Q: How can a small binder cover a helical surface where greasy methionine, leucine and isoleucine side chains lie among charged ones? The target is a PTS dihydroxyacetone transporter from Bacillales, or possibly one domain of it.

Target sequence: MESMELASFQIISTVGGARSKITEALQCARQRNFTEAYQKIDEANEFLKEGHKNHVDLIQKEADGQEIPFSMLFMHAEDQFMSVYLLRDIAYEMIAMWKEIK

Starting minibinder: SRITRETVLARFALFFGNPEFIERYAEPFGEIFDEVLAESEGMTNLDILLEAFKRMRRWVANN

A model of the two together, with the target as the first chain:
């Protein structure tokens, strides 16, 4: 129970870091600082790698027959994690679009 | 719940902050967004936005 809550908080924390970097990337792109914008996306990807590792560890435990207790906090963490992947992809398209303008 | 053309165009203007960009690209983006909405059964709002921006990026590159 507590280890599931800890894993959930770790996922939420890394999602928050990734989301913050995505927001910074869009701010850089608005100013046409595209090198910095892509650097911020790279930093967001590092946070997502951490969240992915925690997610895979839980999947492996379930595949090994460990019972993974249900948790609303874990469901929330997983929802946020999946959403941030889509937000990153959207941000990448927005940055590429800004580069094409003028 | 389902995002609308008006909401997306307002956010587009706010986030990009460039009136000249909005004047030039808002109508093409609105048309692309309407097309994606018409095809959006089973898609989340984020899926719709991703597809719309993918198409818009290609449109901008070609126009």
């Amino acid at each position: 129970m507590e280890s599931m809550e800890l894993a959930s908080f770790q996922i939420i924390s890394t999602v928050g870091g990734a989301r913050s970097k995505i927001t910074e990337a869009l701010q850089c792109a608005r100013q046409r600082n595209f090198t910095e914008a892509y650097q911020k996306i790279d930093e967001a990807n590092e946070f997502l790698k951490e969240g992915h590792k925690n997610h895979v560890d839980l999947i492996q435990k379930e595949a090994d027959g460990q019972e993974i207790p249900f948790s609303m906090l874990f469901m929330h963490a997983e929802d946020q994690f999946m959403s941030v992947y889509l937000l990153r992809d959207i941000a990448y398209e927005m940055i590429a679009m800004w580069k094409e303008i003028k | 719940s389902r995002i609308t053309r008006e909401t997306v165009l307002a956010r587009f203007a706010l986030f990009f902050g460039n009136p000249e960009f909005i004047e030039r690209y808002a109508e093409p983006f609105g048309e692309i967004f309407d097309e994606v909405l018409a095809e959006s059964e089973g898609m989340t709002n984020l899926d719709i936005l991703l597809e719309a921006f993918k198409r818009m990026r290609r449109w901008v590159a070609n126009n």

A: It has to bury the nonpolar groups while leaving the charges access to water or a partner. The structures and binding changes discussed here are computational predictions, not observations. Each trial is made from, and compared with, the best design so far, called the template.

Q: What does L to A at position 46, in the binder's third helix, do?

A: Computed binding is essentially unchanged, so the template stays. L46 rests against the target's S83, L86 and I90, while alanine reaches only L86, and the binder's F53 also loses touch with target M97. Leucine's extra reach seems to bring little net benefit.

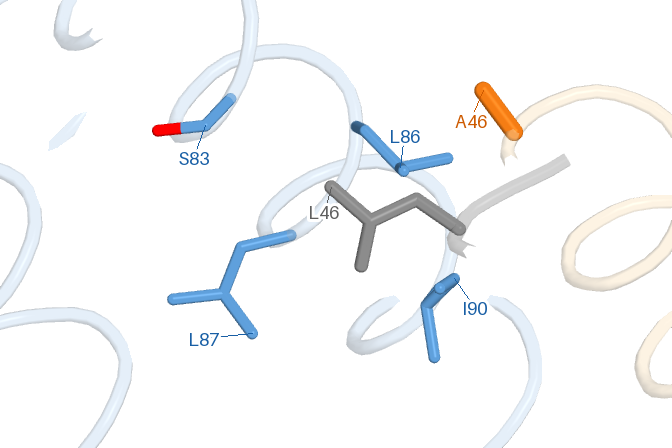
L to A at position 46, with the old side chain gray, the new one orange, and target residues S83, L86, L87 and I90 blue. Only one of the repeated predictions is pictured each time, with dashes for its possible hydrogen bonds; the text follows the consensus of the predictions, so the two can differ.

Q: And R to F at position 57, further along that helix?

A: The variant is predicted to bind far worse. R57 forms a salt bridge with target E93 and lies against A96 and M97. With phenylalanine, the binder cannot be placed reliably. A ring offers nonpolar surface but no positive charge, so losing the ion pair is a plausible cause.

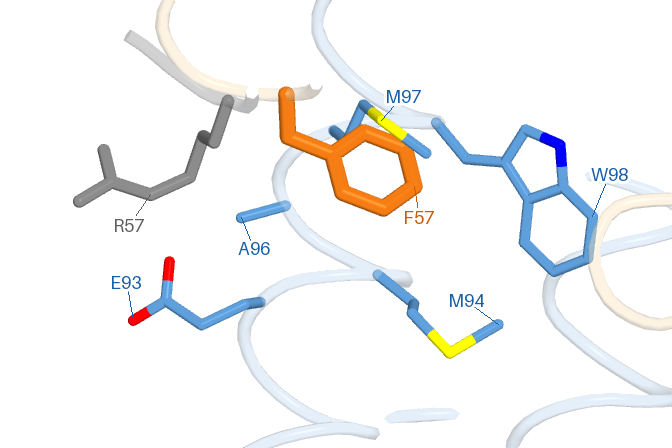
R to F at position 57, overlaid on the template's pose, with target E93, A96 and M97.

Q: What about F to L at position 16, in the first helix?

A: This is predicted to boost binding, and L16 enters the template. Phenylalanine touches target M97 and W98, whereas leucine keeps only W98. The smaller side chain may fit more easily, but the contacts alone don't explain the gain.

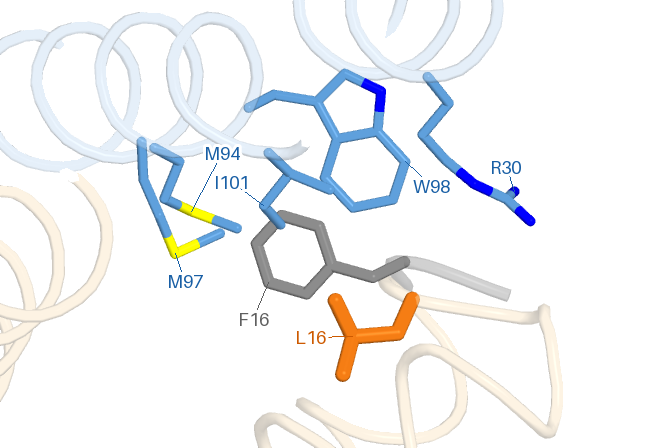
F to L at position 16, with target M94, M97 and W98.

Q: How does L to I at position 46 fare?

A: Computed binding goes down sharply, and the substitution is dropped. Leucine meets target S83, L86 and I90, but the isoleucine variant has no dependable bound structure to compare. Isoleucine branches right beside the backbone, which may be awkward at this point in the helix.

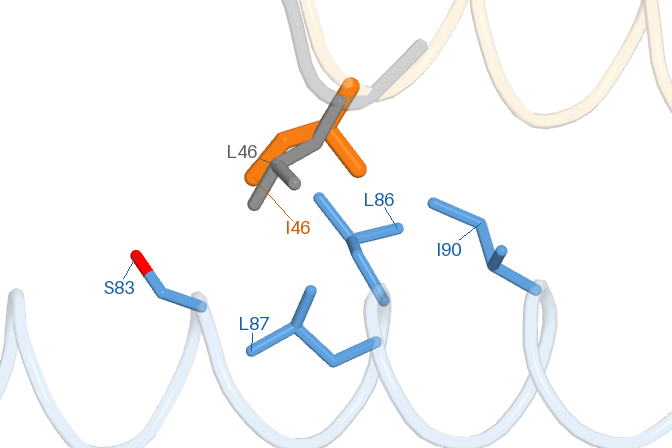
L to I at position 46, with target S83, L86, L87 and I90.

Q: And L to S at position 46?

A: The modelled interface improves, and S46 joins L16 in the template. Serine keeps target L86 and gives up S83 and I90. Meanwhile the binder's F12 gains target M94, and its F15 trades packing against R30, M97 and W98 for L87 and I90. A small polar residue may let the binder settle differently, though size cannot be the whole reason, since alanine brings no gain.

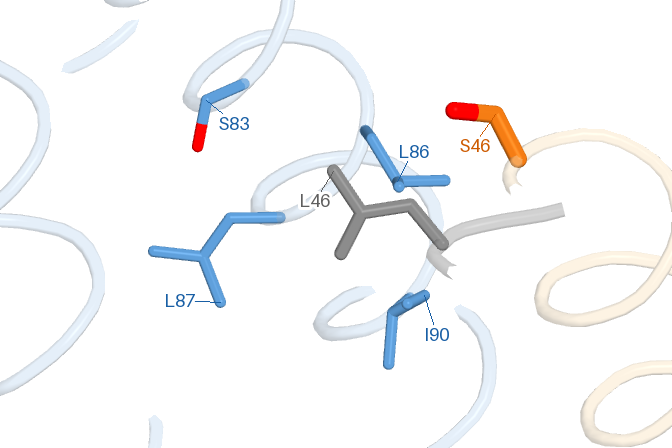
L to S at position 46, with target S83, L86, L87 and I90.

Q: What happens with F to I at position 53, in the third helix?

A: The predicted effect is strongly negative, so F53 stays. Isoleucine touches the same target residues as the ring, I90, E93 and M94, but the binder's F15 comes away from target L87 and I90. The shape of residue 53 may therefore matter to how the first helix sits.

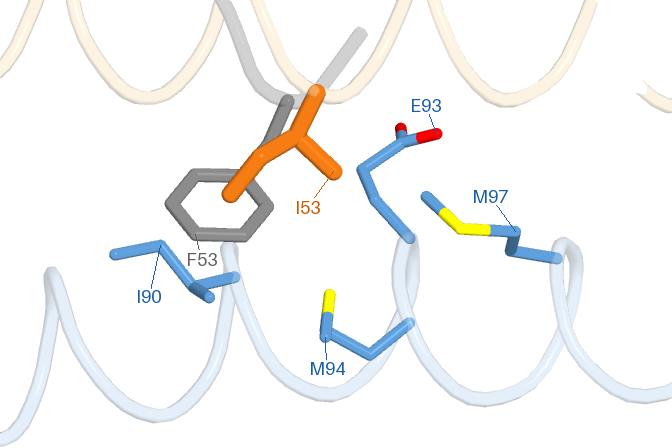
F to I at position 53, with target I90, E93, M94 and M97.

Q: Suppose L to W at position 16 is paired with Y to D at position 25, in the second helix?

A: The pair is predicted to diminish binding greatly, and neither is kept. In the current template, L16 contacts target M94 and Y25 contacts I101, while the variant finds no convincing placement. Tryptophan could crowd the interface, or aspartate could put a charge against nonpolar surface, but this trial cannot separate them.

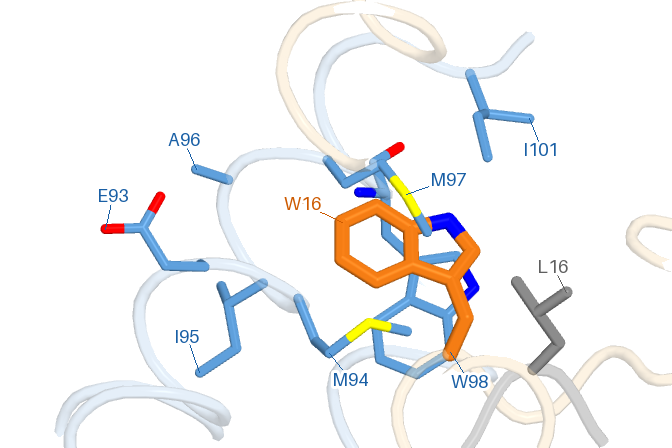
L to W at position 16, superimposed on the template's pose, with target M94, M97 and W98.

Q: What does V to W at position 60 do, near the end of the third helix?

A: It is predicted to bind much worse, and the template keeps valine. V60 nestles against target M97 and E100. With tryptophan the bound arrangement becomes uncertain, which suggests too little room for such a large ring system.

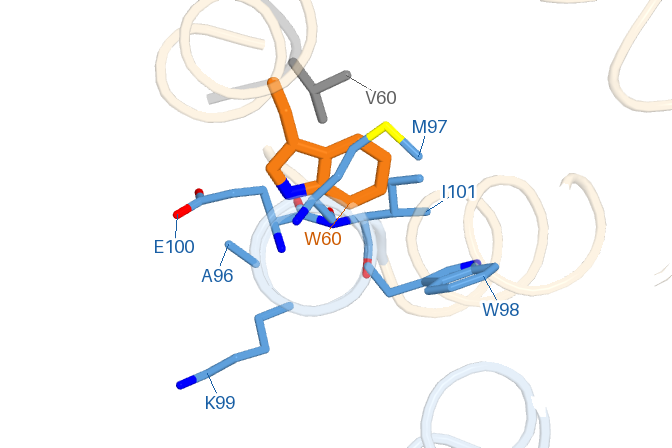
V to W at position 60, laid over the template's pose, with target M97, E100 and I101.

Q: How about Y to V at position 25 together with F to H at position 53?

A: Computed binding goes down steeply, so both are set aside. Y25 normally covers target I101, and F53 covers I90, E93 and M94, but no trustworthy complex emerges for the variant. Histidine may be too polar for its patch, or valine too short for its own. Either or both could be responsible.

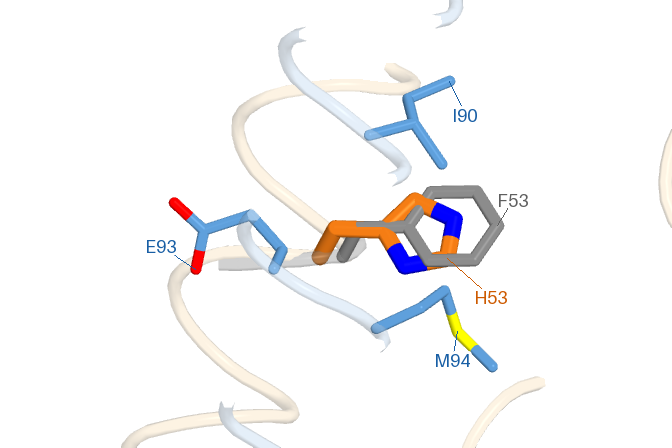
F to H at position 53, overlaid on the template's pose, with target I90, E93 and M94.

Q: And F to M at position 53, by itself?

A: The modelled interface deteriorates, though less than with isoleucine, and F53 remains. Methionine holds target E93 and M94 but misses I90, and the binder's F12 loses target M94. A flexible chain apparently fills this space less well than a flat, rigid ring.

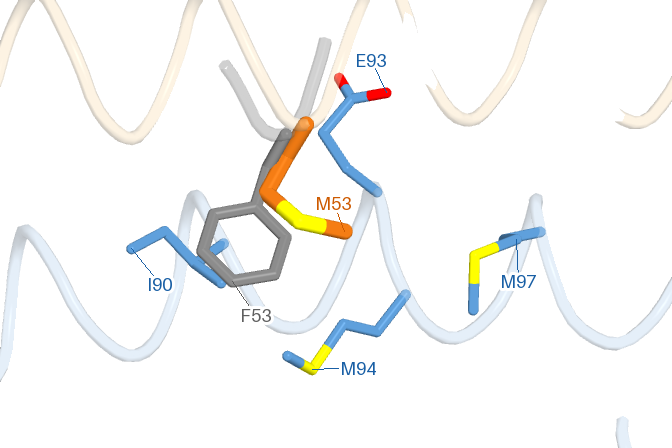
F to M at position 53, with target I90, E93, M94 and M97.

Q: What comes of Y to F at position 25?

A: The predicted effect is about neutral, leaving Y25 in the template. Both rings lean on target I101, so tyrosine's hydroxyl group appears to contribute little.

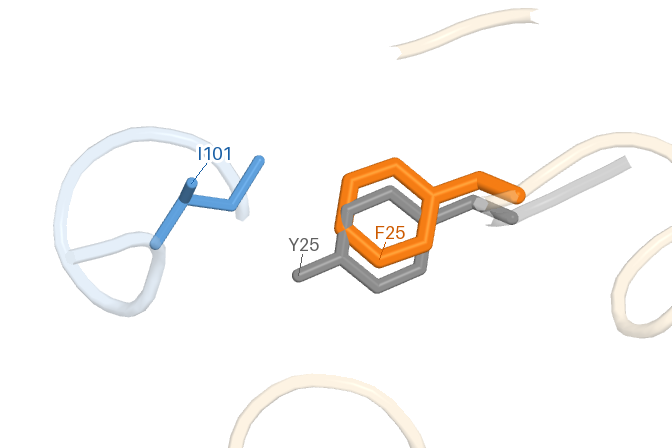
Y to F at position 25, with target I101.

Q: In the first helix, what about F to V at position 12 with F to I at position 15?

A: This variant is predicted to bind far worse and is discarded. F12 lies on target M94 and M97, and F15 on L26, L87, I90 and M94. After the substitutions, the binder's position is unresolved. Both new residues are smaller and branch near the backbone, which might weaken the packing or the helix, but neither can be singled out.

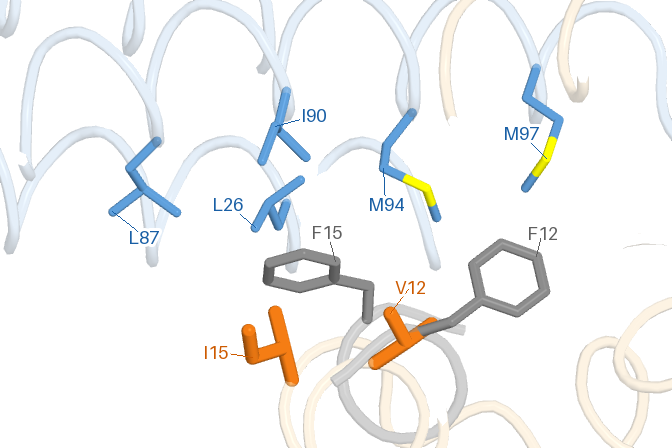
F to V at position 12 and F to I at position 15, superimposed on the template's pose, with target L26, L87, I90, M94 and M97.

Q: And F to L at position 15 with F to L at position 21, in the second helix?

A: Computed binding goes up, and the template takes both leucines. L15 keeps target M94, gives up the ring's contacts with L26, L87 and I90, and makes a backbone hydrogen bond to R30, as F15 does in the starting design. L21 touches target I101, just as F21 does. The hydrogen bond may help, but the gain belongs to the pair.

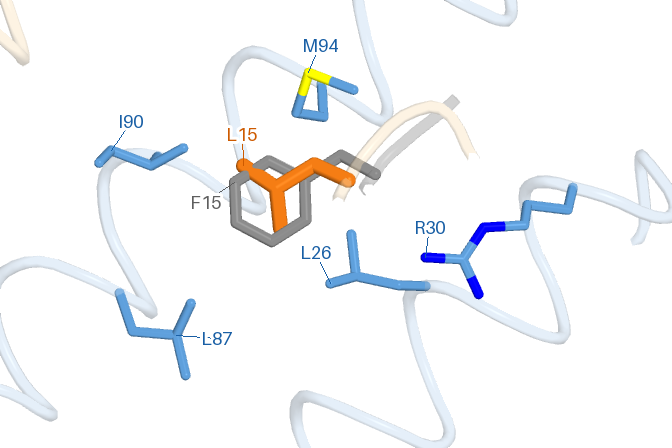
F to L at position 15, with target L26, R30, L87, I90 and M94.

Q: What does G to D at position 17, in a binder loop, change?

A: Predicted binding stays about level, and glycine is retained. G17 only grazes target R30, whereas aspartate rests against it. Opposite charges might attract, but no salt bridge appears, and the closer contact may just offset the cost of replacing a flexible glycine.

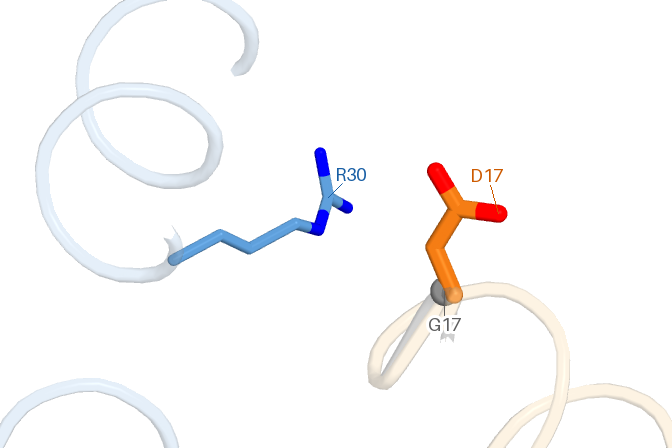
G to D at position 17, with target R30.

Q: And L to E at position 14, in the first helix?

A: The modelled interface is about as good as before, so the template is unchanged. Leucine and glutamate alike scarcely reach target R30, suggesting that this position is too peripheral for the charge to matter much.

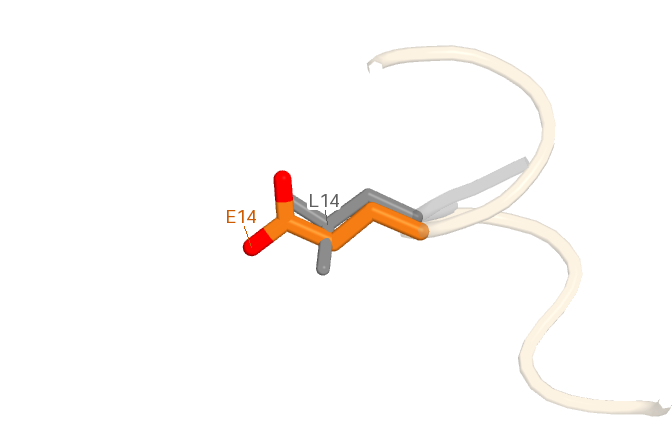
L to E at position 14, with no target residue near enough to be drawn.

Q: How does R to V at position 57 turn out?

A: It is predicted to diminish binding greatly, and R57 stays. Valine still touches target E93, A96 and M97, but the salt bridge is gone, and the binder's L49 loses target I90. Together with the phenylalanine result, this suggests that nonpolar contact cannot replace arginine's charge and reach.

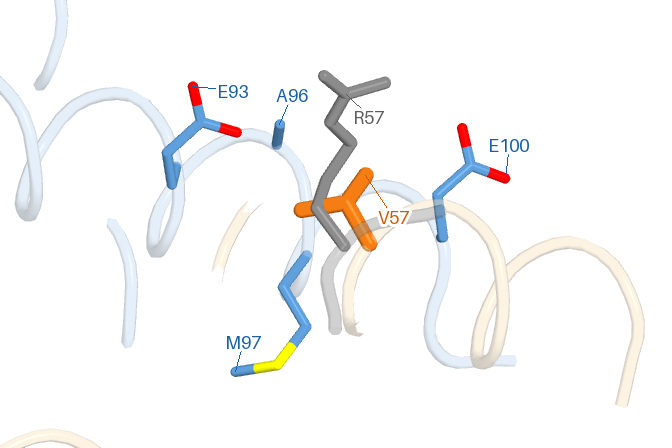
R to V at position 57, with target E93, A96, M97 and E100.

Q: Which design comes out best overall?

A: The template carrying F to L at positions 15, 16 and 21 and L to S at position 46. It is predicted to bind far better than the starting design, and its interface is modelled with confidence.

Its sequence: SRITRETVLARFALLLGNPELIERYAEPFGEIFDEVLAESEGMTNSDILLEAFKRMRRWVANN

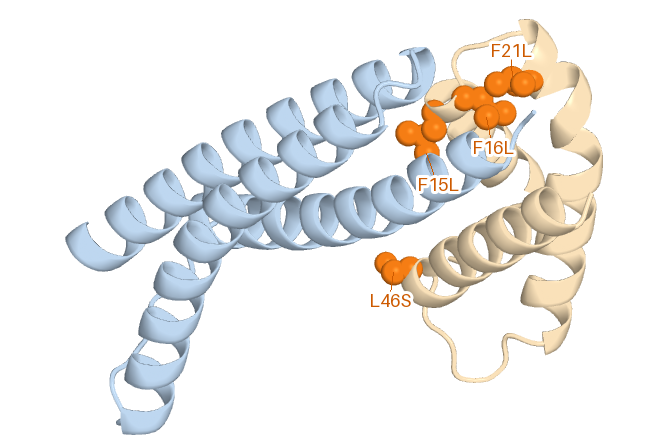
The whole final complex, with the target pale blue, the binder pale orange, and side chains that differ from the start as orange spheres.

Q: So what does this target want from a binder?

A: The predictions favor nonpolar cover for target I90, M94 and M97, alongside a salt bridge to E93. On the binder, the clearest preferences are phenylalanine at 53, arginine at 57, and compact valine over tryptophan at 60. F12, L15 and L16 gather around target M94, while L21 and Y25 cover I101, with phenylalanine serving about equally at 25. L49, L50, K54 and A61 also make contact, but their preferences are untested. Serine is the favored residue among those tried at 46, and acids at 14 or 17 add little.

The predictions argue against nonpolar replacements for R57, isoleucine or methionine at 53, isoleucine at 46 and great bulk at 60. They also disfavor V12 with I15, W16 with D25, and V25 with H53, though those warnings apply only to the pairs.